Interviewer: The target is an SsgA family sporulation/cell division regulator from Phytoactinopolyspora: MERTMVSYPMTLQLLTTPTGARPLPAEFHYYPNDPLAVTILFDSRSEAPVRWVFARELLSDGLDRQAGLGDVSICPVEDEHGLPSIQIQLSSPDGDAFIVAPAEEVEEFLARTWRAVPPGTESSRLNIDLALDALLNGA

The starting design is an 80-residue minibinder: SRFREKVLKAVEEFQKYVASFSPDWTEEVQREKRKAFLRRRAPELSEEEVEEIADIIRELEEKGVLPEPSVEGEPLGFLR

Structure prediction before any mutation:
């Protein structure tokens, strides 16, 4: 069985003012050989797409509660029609961006990534156990 | 032991998030972020345990057992 990259096109909303927004085409990517991370290509149909890479777990947590301790923060919101969404806040030296993504599509993207690499199977548990035994018992 | 079990659980949870930690942060900032993560995700830990587990996580990263911080973000050109 081949493991394949997951690609999910999605139209997001870039918040421009407290009450204004514009559509922002994007592609969500997941690469099984980098199993703890997701990639979002913002402005994907433009001549200058913008790539961000962050934790898959941050994306899934943001569907249920505010998550993030750094440059990417995600929380559940409702869109302008009252539908479940997430707000992705990106912080950079250029400023902050606030982007709204439909929760249903984010959930579908994540479900596809979970079929490719199930949570809990991303890393070797044995290496962690051995290293902990050395640190905790080797003193 | 109960402490080993707490450490294993915390490490397994932490590795899922480390791709959102910045490789450009200083060691001091990285350490404060590890502690903030532990307080948020494992509120049963004492402050002493938070300090100890944050240091264990860093040791595991240095040994290559856990992945290093790896968040990446290109300039937000679409804001212009």
């Amino acid at each position: 069985m081949e493991r394949t990259m997951v690609s999910y096109p999605m139209t997001l909303q870039l918040l421009t003012t407290p009450t204004g927004a514009r559509p922002l085409p994007a592609e969500f990517h997941y690469y099984p050989n980098d199993p703890l991370a997701v990639t979002i290509l913002f402005d994907s149909r433009s001549e200058a797409p913008v790539r961000w890479v962050f934790a898959r777990e941050l994306l899934s947590d943001g569907l249920d509660r505010q998550a993030g301790l750094g440059d990417v923060s995600i929380c559940p919101v409702e869109d302008e029609h009252g539908l479940p969404s997430i707000q992705i806040q990106l912080s950079s030296p250029d400023g902050d961006a606030f982007i709204v993504a439909p929760a249903e599509e984010v959930e579908e993207f994540l479900a596809r990534t979970w079929r490719a690499v199930p949570p809990g199977t991303e890393s070797s548990r044995l290496n962690i156990d051995l290293a902990l035994d050395a640190l905790l018992n080797g003193a | 032991s109960r402490f080993r079990e707490k450490v294993l659980k915390a490490v397994e949870e932490f590795q899922k998030y480390v791709a959102s930690f910045s490789p450009d942060w200083t060691e001091e900032v990285q350490r404060e972020k590890r502690k903030a993560f532990l307080r948020r995700r494992a509120p049963e830990l004492s402050e002493e345990e938070v300090e100890e587990i944050a240091d264990i996580i860093r040791e595991l990263e240095e040994k290559g057992v856990l992945p290093e911080p790896s968040v990446e973000g290109e300039p937000l050109g679409f804001l212009r």

Where do they meet?

Designer: The structures are models, and every binding outcome is a prediction drawn from them, not a measurement. The binder's first and third helices lie against the target's helical stretch from Arg125 to Leu136. Its first and second helices meet target Glu57, Asp61 and the loop around Leu69. Its tail follows the target strand from Arg51 to Val53 and ends among hydrophobic side chains.

Interviewer: The starting design is our incumbent. With Q15M, R41V and V71Q, how would it fare?

Designer: Likely far worse. No reliable complex emerges, so only the old contacts can guide us. Binder Gln15 hydrogen-bonds to target Ser123, Arg41 pairs with target Glu57 and Asp61, and Val71 rests on target Phe54. The replacements cannot preserve all that chemistry, but no single substitution can be blamed.

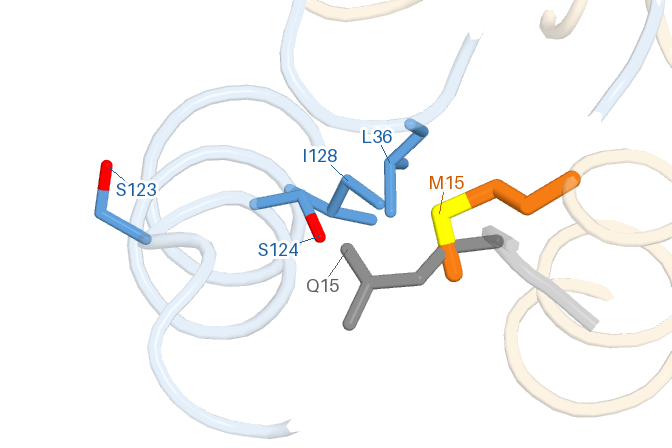
Q15M near target Leu36, Ser123 and Ile128, with the old side chain gray, the new one orange and target residues blue. Only one of the repeated predictions is pictured each time, with dashes for its possible hydrogen bonds; the text goes by what most predictions agree on, which may be fewer bonds.

Interviewer: Do L8K and E74D compromise binding?

Designer: Yes, severely, by prediction. In the first helix, Lys8 gains a salt bridge to target Asp129, but the whole pose moves. In the tail, Glu74's hydrogen bonds to target Arg51 and Trp52 vanish, and Asp74 ends up near target Asp94, whose like charge may repel it.

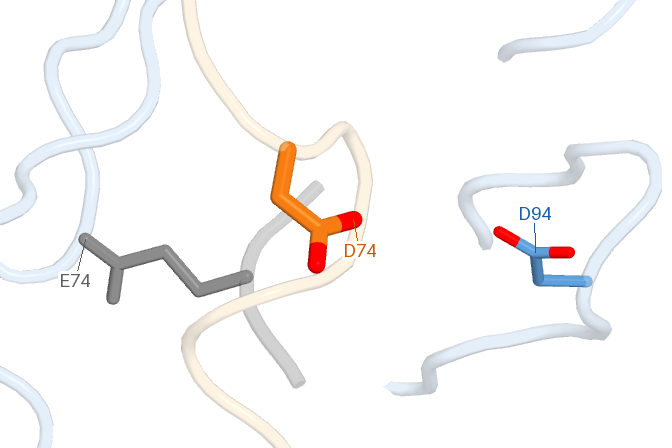
E74D near target Asp94, with the old binder laid onto the new pose.

Interviewer: Judge the variant with A19G, K33R and F78Y: does binding drop?

Designer: Yes, predicted binding drops steeply. Binder Phe78 nestles among target Leu14, Leu24, Phe42, Val50, Ala97 and Ile99, whereas Tyr78 engages only Asp43. Its hydroxyl plausibly suits that greasy pocket poorly. Gly19 also loosens contact with target Ala55, while Arg33 keeps the hydrogen bond to target Leu69's backbone but loses the packing.

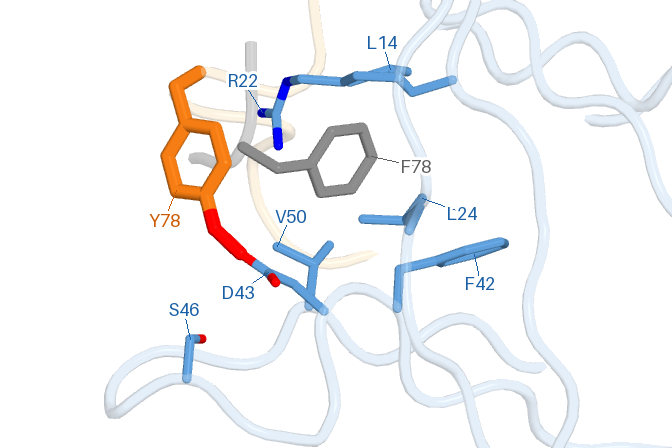
F78Y among target Leu14, Leu24, Phe42, Asp43 and Val50.

Interviewer: How would binding shift with E12D, Q15P and E72D?

Designer: It would likely weaken greatly, and the models offer no dependable pose. Binder Glu12 and Glu72 form salt bridges with target Arg125 and Arg51, respectively. Aspartate keeps the charge with less reach, and proline at 15 may disrupt the first helix.

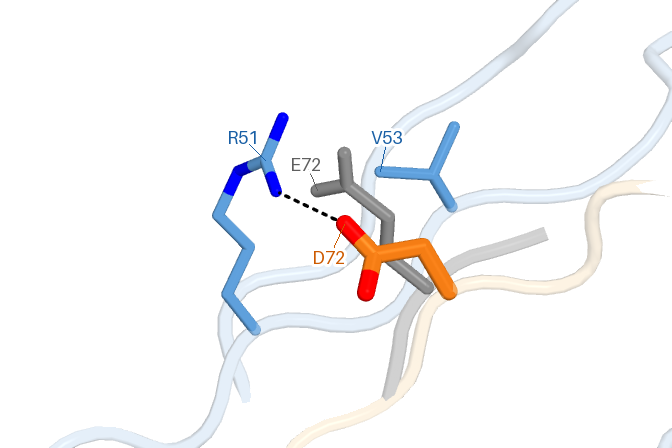
E72D beside target Arg51 and Val53.

Interviewer: Does the version with R41H and E74D improve on the incumbent?

Designer: No, computed binding declines sharply. Binder His41, shorter than arginine and mostly neutral, loses both salt bridges to the target's acidic pair. Asp74 only grazes target Val50. The strand hydrogen bonds are gone again, suggesting that this side chain influences where the backbone lies.

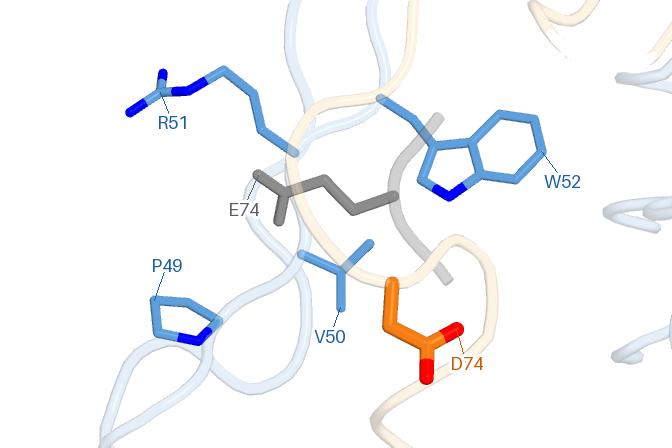
E74D beside target Pro49, Val50, Arg51 and Trp52.

Interviewer: Is it true that R4F and R41Q leave binding unaffected?

Designer: No, it is expected to fall a long way. Binder Phe4 lies against target Leu132, Asp133 and Leu136, but cannot reproduce Arg4's salt bridges to target Asp129 and Asp133. Gln41 finds no lasting partner. Two acidic patches thus lose their countercharge together.

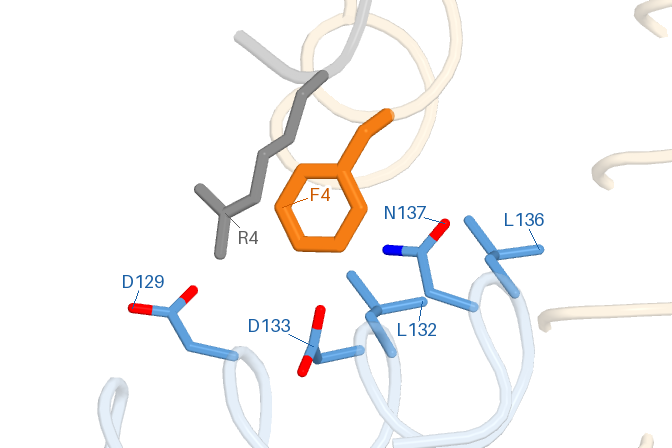
R4F near target Asp129, Leu132, Asp133 and Leu136.

Interviewer: Were the binder to carry R4M, A19N and R41Q, how would it fare?

Designer: Likely much worse than the incumbent. Binder Met4 touches target Leu132 and Leu136, and Asn19 touches target Phe54 and Ala55, but Gln41 again holds nothing. Packing apparently fails to replace the salt bridges, though I cannot separate the two arginines' contributions.

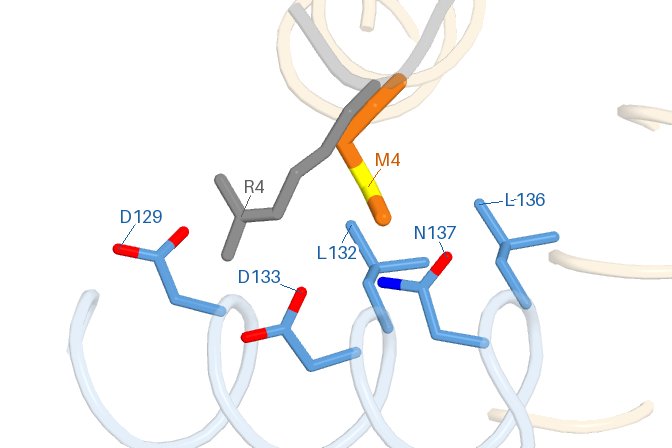
R4M near target Asp129, Leu132, Asp133 and Leu136.

Interviewer: Do E12S, Q15K and A36E compromise binding?

Designer: Yes, the predicted loss is large, with no trustworthy pose. Binder Ser12 cannot form a salt bridge with target Arg125, and Lys15 may add positive charge nearby. Glu36 puts a charge where alanine meets hydrophobic target Leu69. Any of these could contribute.

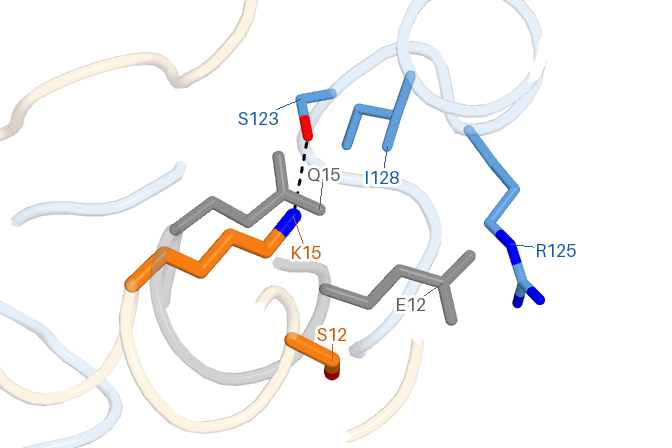
Q15K and E12S near target Ser123, Arg125 and Ile128.

Interviewer: Judge Y17V, R40E and E72R together: does binding drop?

Designer: Yes, heavily in the models. Binder Tyr17 covers target Glu57 and Leu58 and hydrogen-bonds to Asp61, while the smaller Val17 hardly reaches the surface. Glu40 loses arginine's hydrogen bond to target Gln66. Arg72 brings a like charge toward target Arg51, and the backbone pairing with target Val53 disappears.

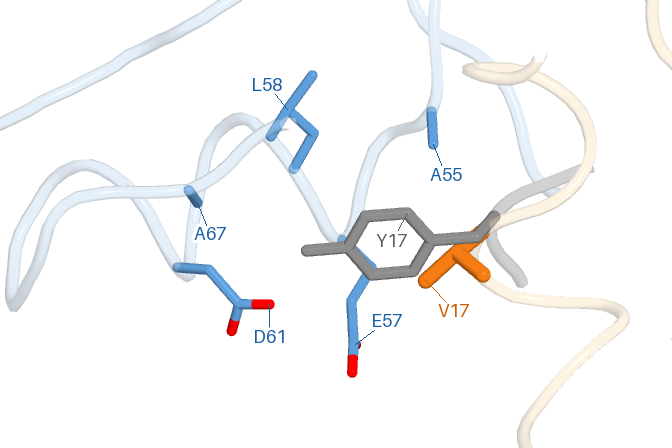
Y17V near target Ala55, Glu57, Leu58 and Asp61.

Interviewer: How would binding shift with R4E, E12D and Y17F?

Designer: It would likely become far weaker. Without a credible pose, I can only infer why. Binder Glu4 would face two target aspartates, Asp12 has less reach toward target Arg125, and Phe17 lacks the hydroxyl that binds target Asp61.

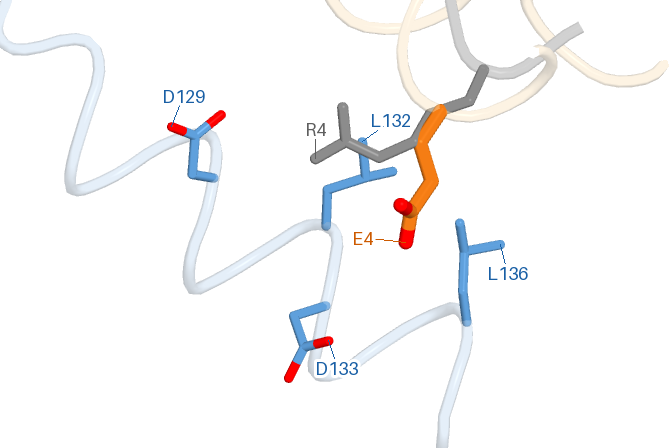
R4E near target Asp129, Leu132, Asp133 and Leu136.

Interviewer: Do E72V and L76Y improve binding over the incumbent?

Designer: No, predicted binding declines greatly, and the binder has no convincing placement. Its Leu76 fits against target Trp52, Leu90 and Ser92, where tyrosine may be too bulky. Val72 also removes the charge facing target Arg51, so both tail positions are suspects.

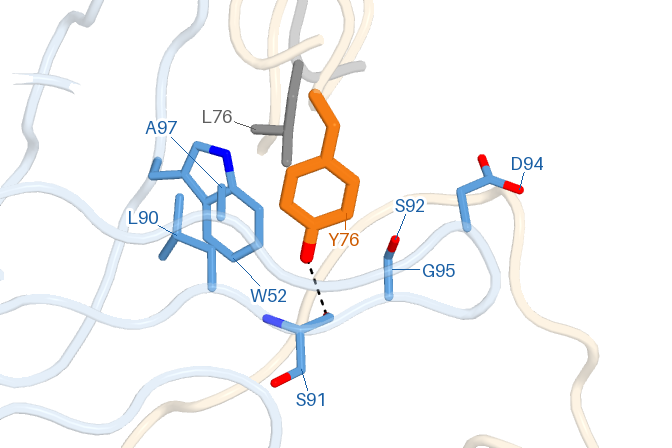
L76Y near target Trp52, Leu90, Ser92 and Asp94.

Interviewer: Would R40W, V71W and G73P leave binding unaffected?

Designer: No, predicted binding rises, and this becomes the incumbent. In the second helix, Trp40 trades a hydrogen bond to target Gln66 for packing against target Ala67. In the tail, Trp71 leaves target Phe54 to lie against Arg51 and Val53 and hydrogen-bond to Asp34. Binder Pro73 meets target Trp52, which glycine scarcely touched.

Broader surface contact may explain the gain, though the three substitutions share the credit. Binder Glu72 loses its salt bridge, so that pairing appears dispensable.

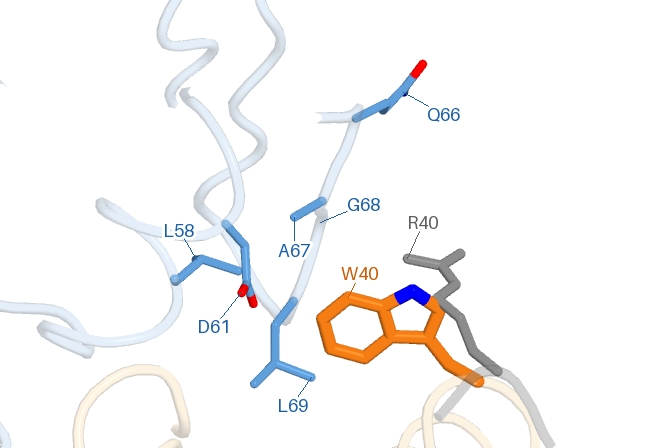
R40W near target Asp61, Gln66, Ala67 and Leu69.

Interviewer: With E59P, E74D and L79Y added to this incumbent, how would it fare?

Designer: Likely far worse. Binder Asp74 again loses the strand hydrogen bonds, and nearby Leu76 slips off target Trp52 and Leu90. Tyr79 retains leucine's contacts with target Leu14 and Ala97 and adds a hydrogen bond to the backbone of target Leu15. Pro59 still touches target Leu135, but may strain the binder's third helix.

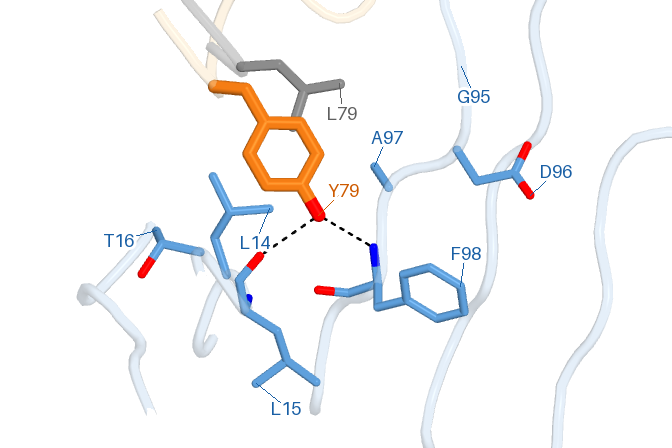
L79Y near target Leu14, Leu15 and Ala97.

Interviewer: Do F21E and E74V compromise binding?

Designer: Yes, badly by prediction, and no firm pose remains. Binder Phe21 has no consistent target contact, so a charge there might instead upset the binder's own fold. Val74, like aspartate, is shorter than the glutamate that lies along target Arg51, and may fail to hold the tail there.

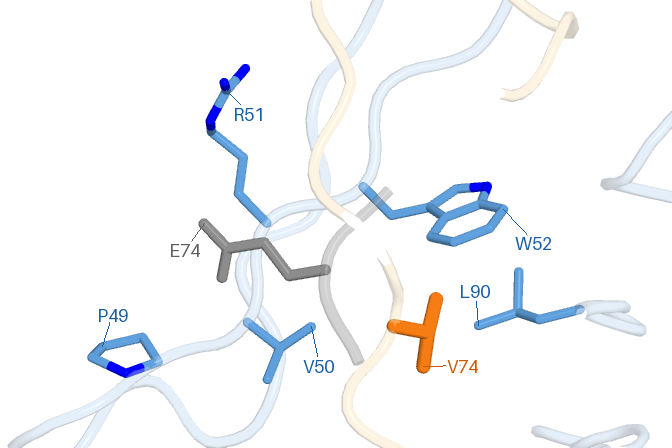
E74V beside target Val50, Arg51, Trp52 and Leu90.

Interviewer: Judge L8F with W25D: does binding drop?

Designer: Yes, the computed drop is large. Binder Phe8 touches the same target residues as leucine does in the incumbent: Arg125, Ile128, Asp129 and Leu132. The visible loss is in the loop after the first helix, where Asp25 gives up tryptophan's contact with target Gly70. That ring may matter, although crowding by Phe8 remains possible.

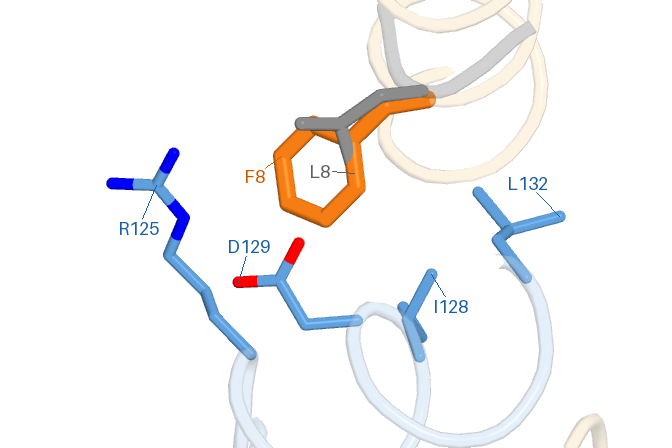
L8F against target Arg125, Ile128, Asp129 and Leu132.

Interviewer: How would binding shift with Y17F, S20V and W40L?

Designer: It would likely weaken drastically, with no well-defined complex. Two binder hydroxyls disappear: Tyr17's, which binds target Asp61, and Ser20's, which binds the backbone of target Ala55. Leu40 also offers less surface to target Ala67. These losses may compound.

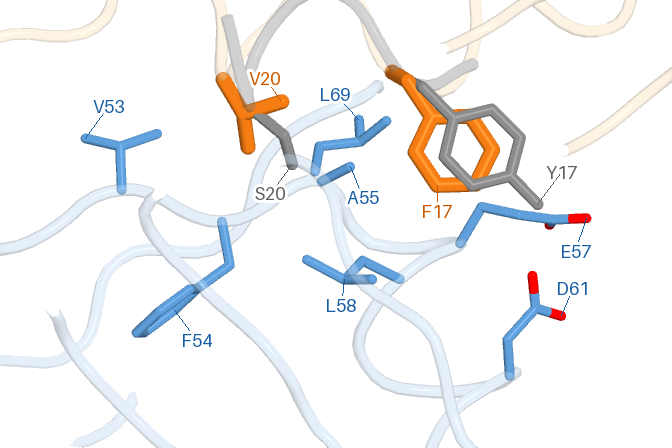
Y17F and S20V near target Ala55, Glu57, Leu58 and Asp61.

Interviewer: Does the version with K16L and I56V bind better than the incumbent?

Designer: No, predicted binding declines, though less steeply than in the previous step. Binder Leu16 still touches target Glu57, and Val56, like isoleucine, only brushes target Leu132, Leu135 and Leu136. The contacts do not explain the decline, though losing a positive charge beside Glu57 might contribute.

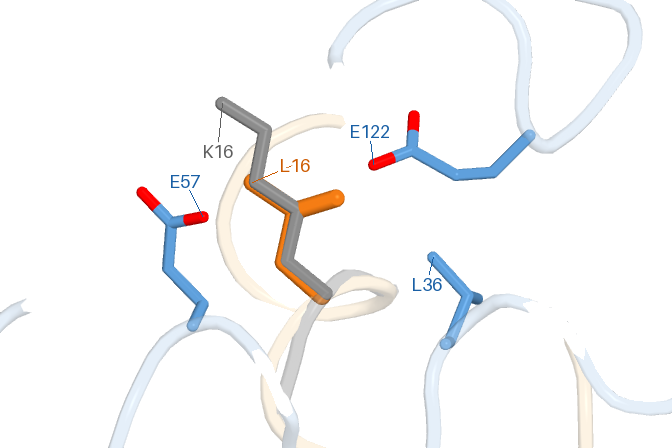
K16L near target Leu36, Glu57 and Glu122.

Interviewer: Is it true that E12M and W25F leave binding unaffected?

Designer: No, modelled binding falls sharply. Binder Met12 keeps the packing against target Arg125 but loses the salt bridge. Phe25 no longer covers target Gly70 and only skims Asp71. Both replacements can pack, yet neither seems to do the original's whole job.

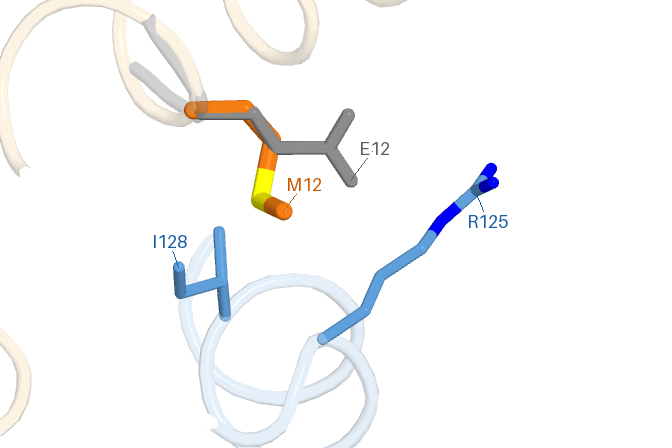
E12M beside target Arg125 and Ile128.

Interviewer: Were the binder to carry P67A and P73K, how would it fare?

Designer: Likely better than the incumbent, which it replaces. Binder Lys73 keeps proline's contact with target Trp52 and adds a salt bridge to target Asp71, plausibly because a long chain can pack while its charged tip reaches further. Binder Ala67 only lightly touches target Leu36 and Ser123, but removing prolines may let the tail settle, so neither substitution earns sole credit. Binder Gln15 loses its hydrogen bond to target Ser123, which suggests that bond is optional.

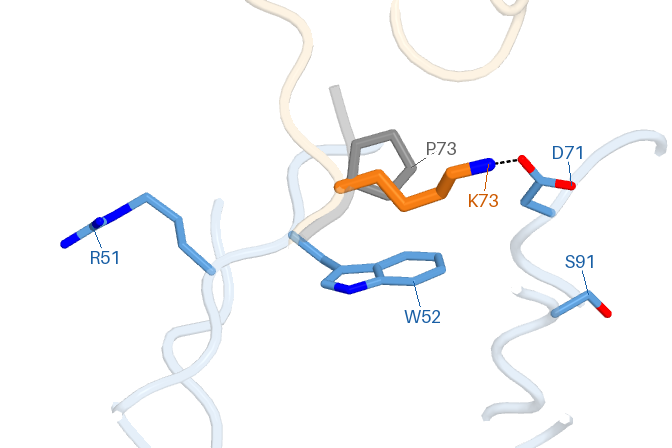
P73K near target Arg51, Trp52, Asp71 and Ser91.

Interviewer: Which design comes out best overall?

Designer: That one. It carries R40W, P67A, V71W and lysine in place of the original Gly73. It is predicted to bind far better than the start, with a confidently modelled interface.

Its sequence is: SRFREKVLKAVEEFQKYVASFSPDWTEEVQREKRKAFLRWRAPELSEEEVEEIADIIRELEEKGVLAEPSWEKEPLGFLR

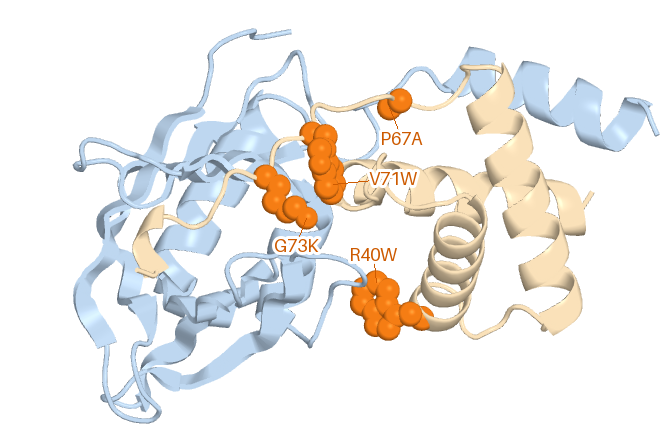
The whole final complex, with the target pale blue, the binder pale orange and side chains that differ from the start as orange spheres.

Interviewer: What does this target want from a binder?

Designer: Every step combines substitutions, so individual preferences are inferences. The predictions favor complementary charges: binder Arg4 against target Asp129 and Asp133, Arg41 against Glu57 and Asp61, Glu12 against Arg125, and Lys73 against Asp71. They also favor keeping the hydroxyls of binder Tyr17 and Ser20, and the large rings of Trp25 and Trp40 beside the target's loop.

Hydrophobic binder residues Val7, Val11, Leu60 and Val65 cover the target's helical face. In the tail, the favored arrangement has binder Glu72 and Glu74 pairing through their backbones with the target strand, tryptophan at 71, Leu76 against target Trp52, and Phe78 in the hydrophobic pocket.

The predictions argue against shortening Glu74, neutralizing or reversing the charges at 4, 12 and 41, adding a hydroxyl at 78, or putting proline within a helix. They favor new contacts that leave the tail's strand pairing and hydrophobic anchors in place.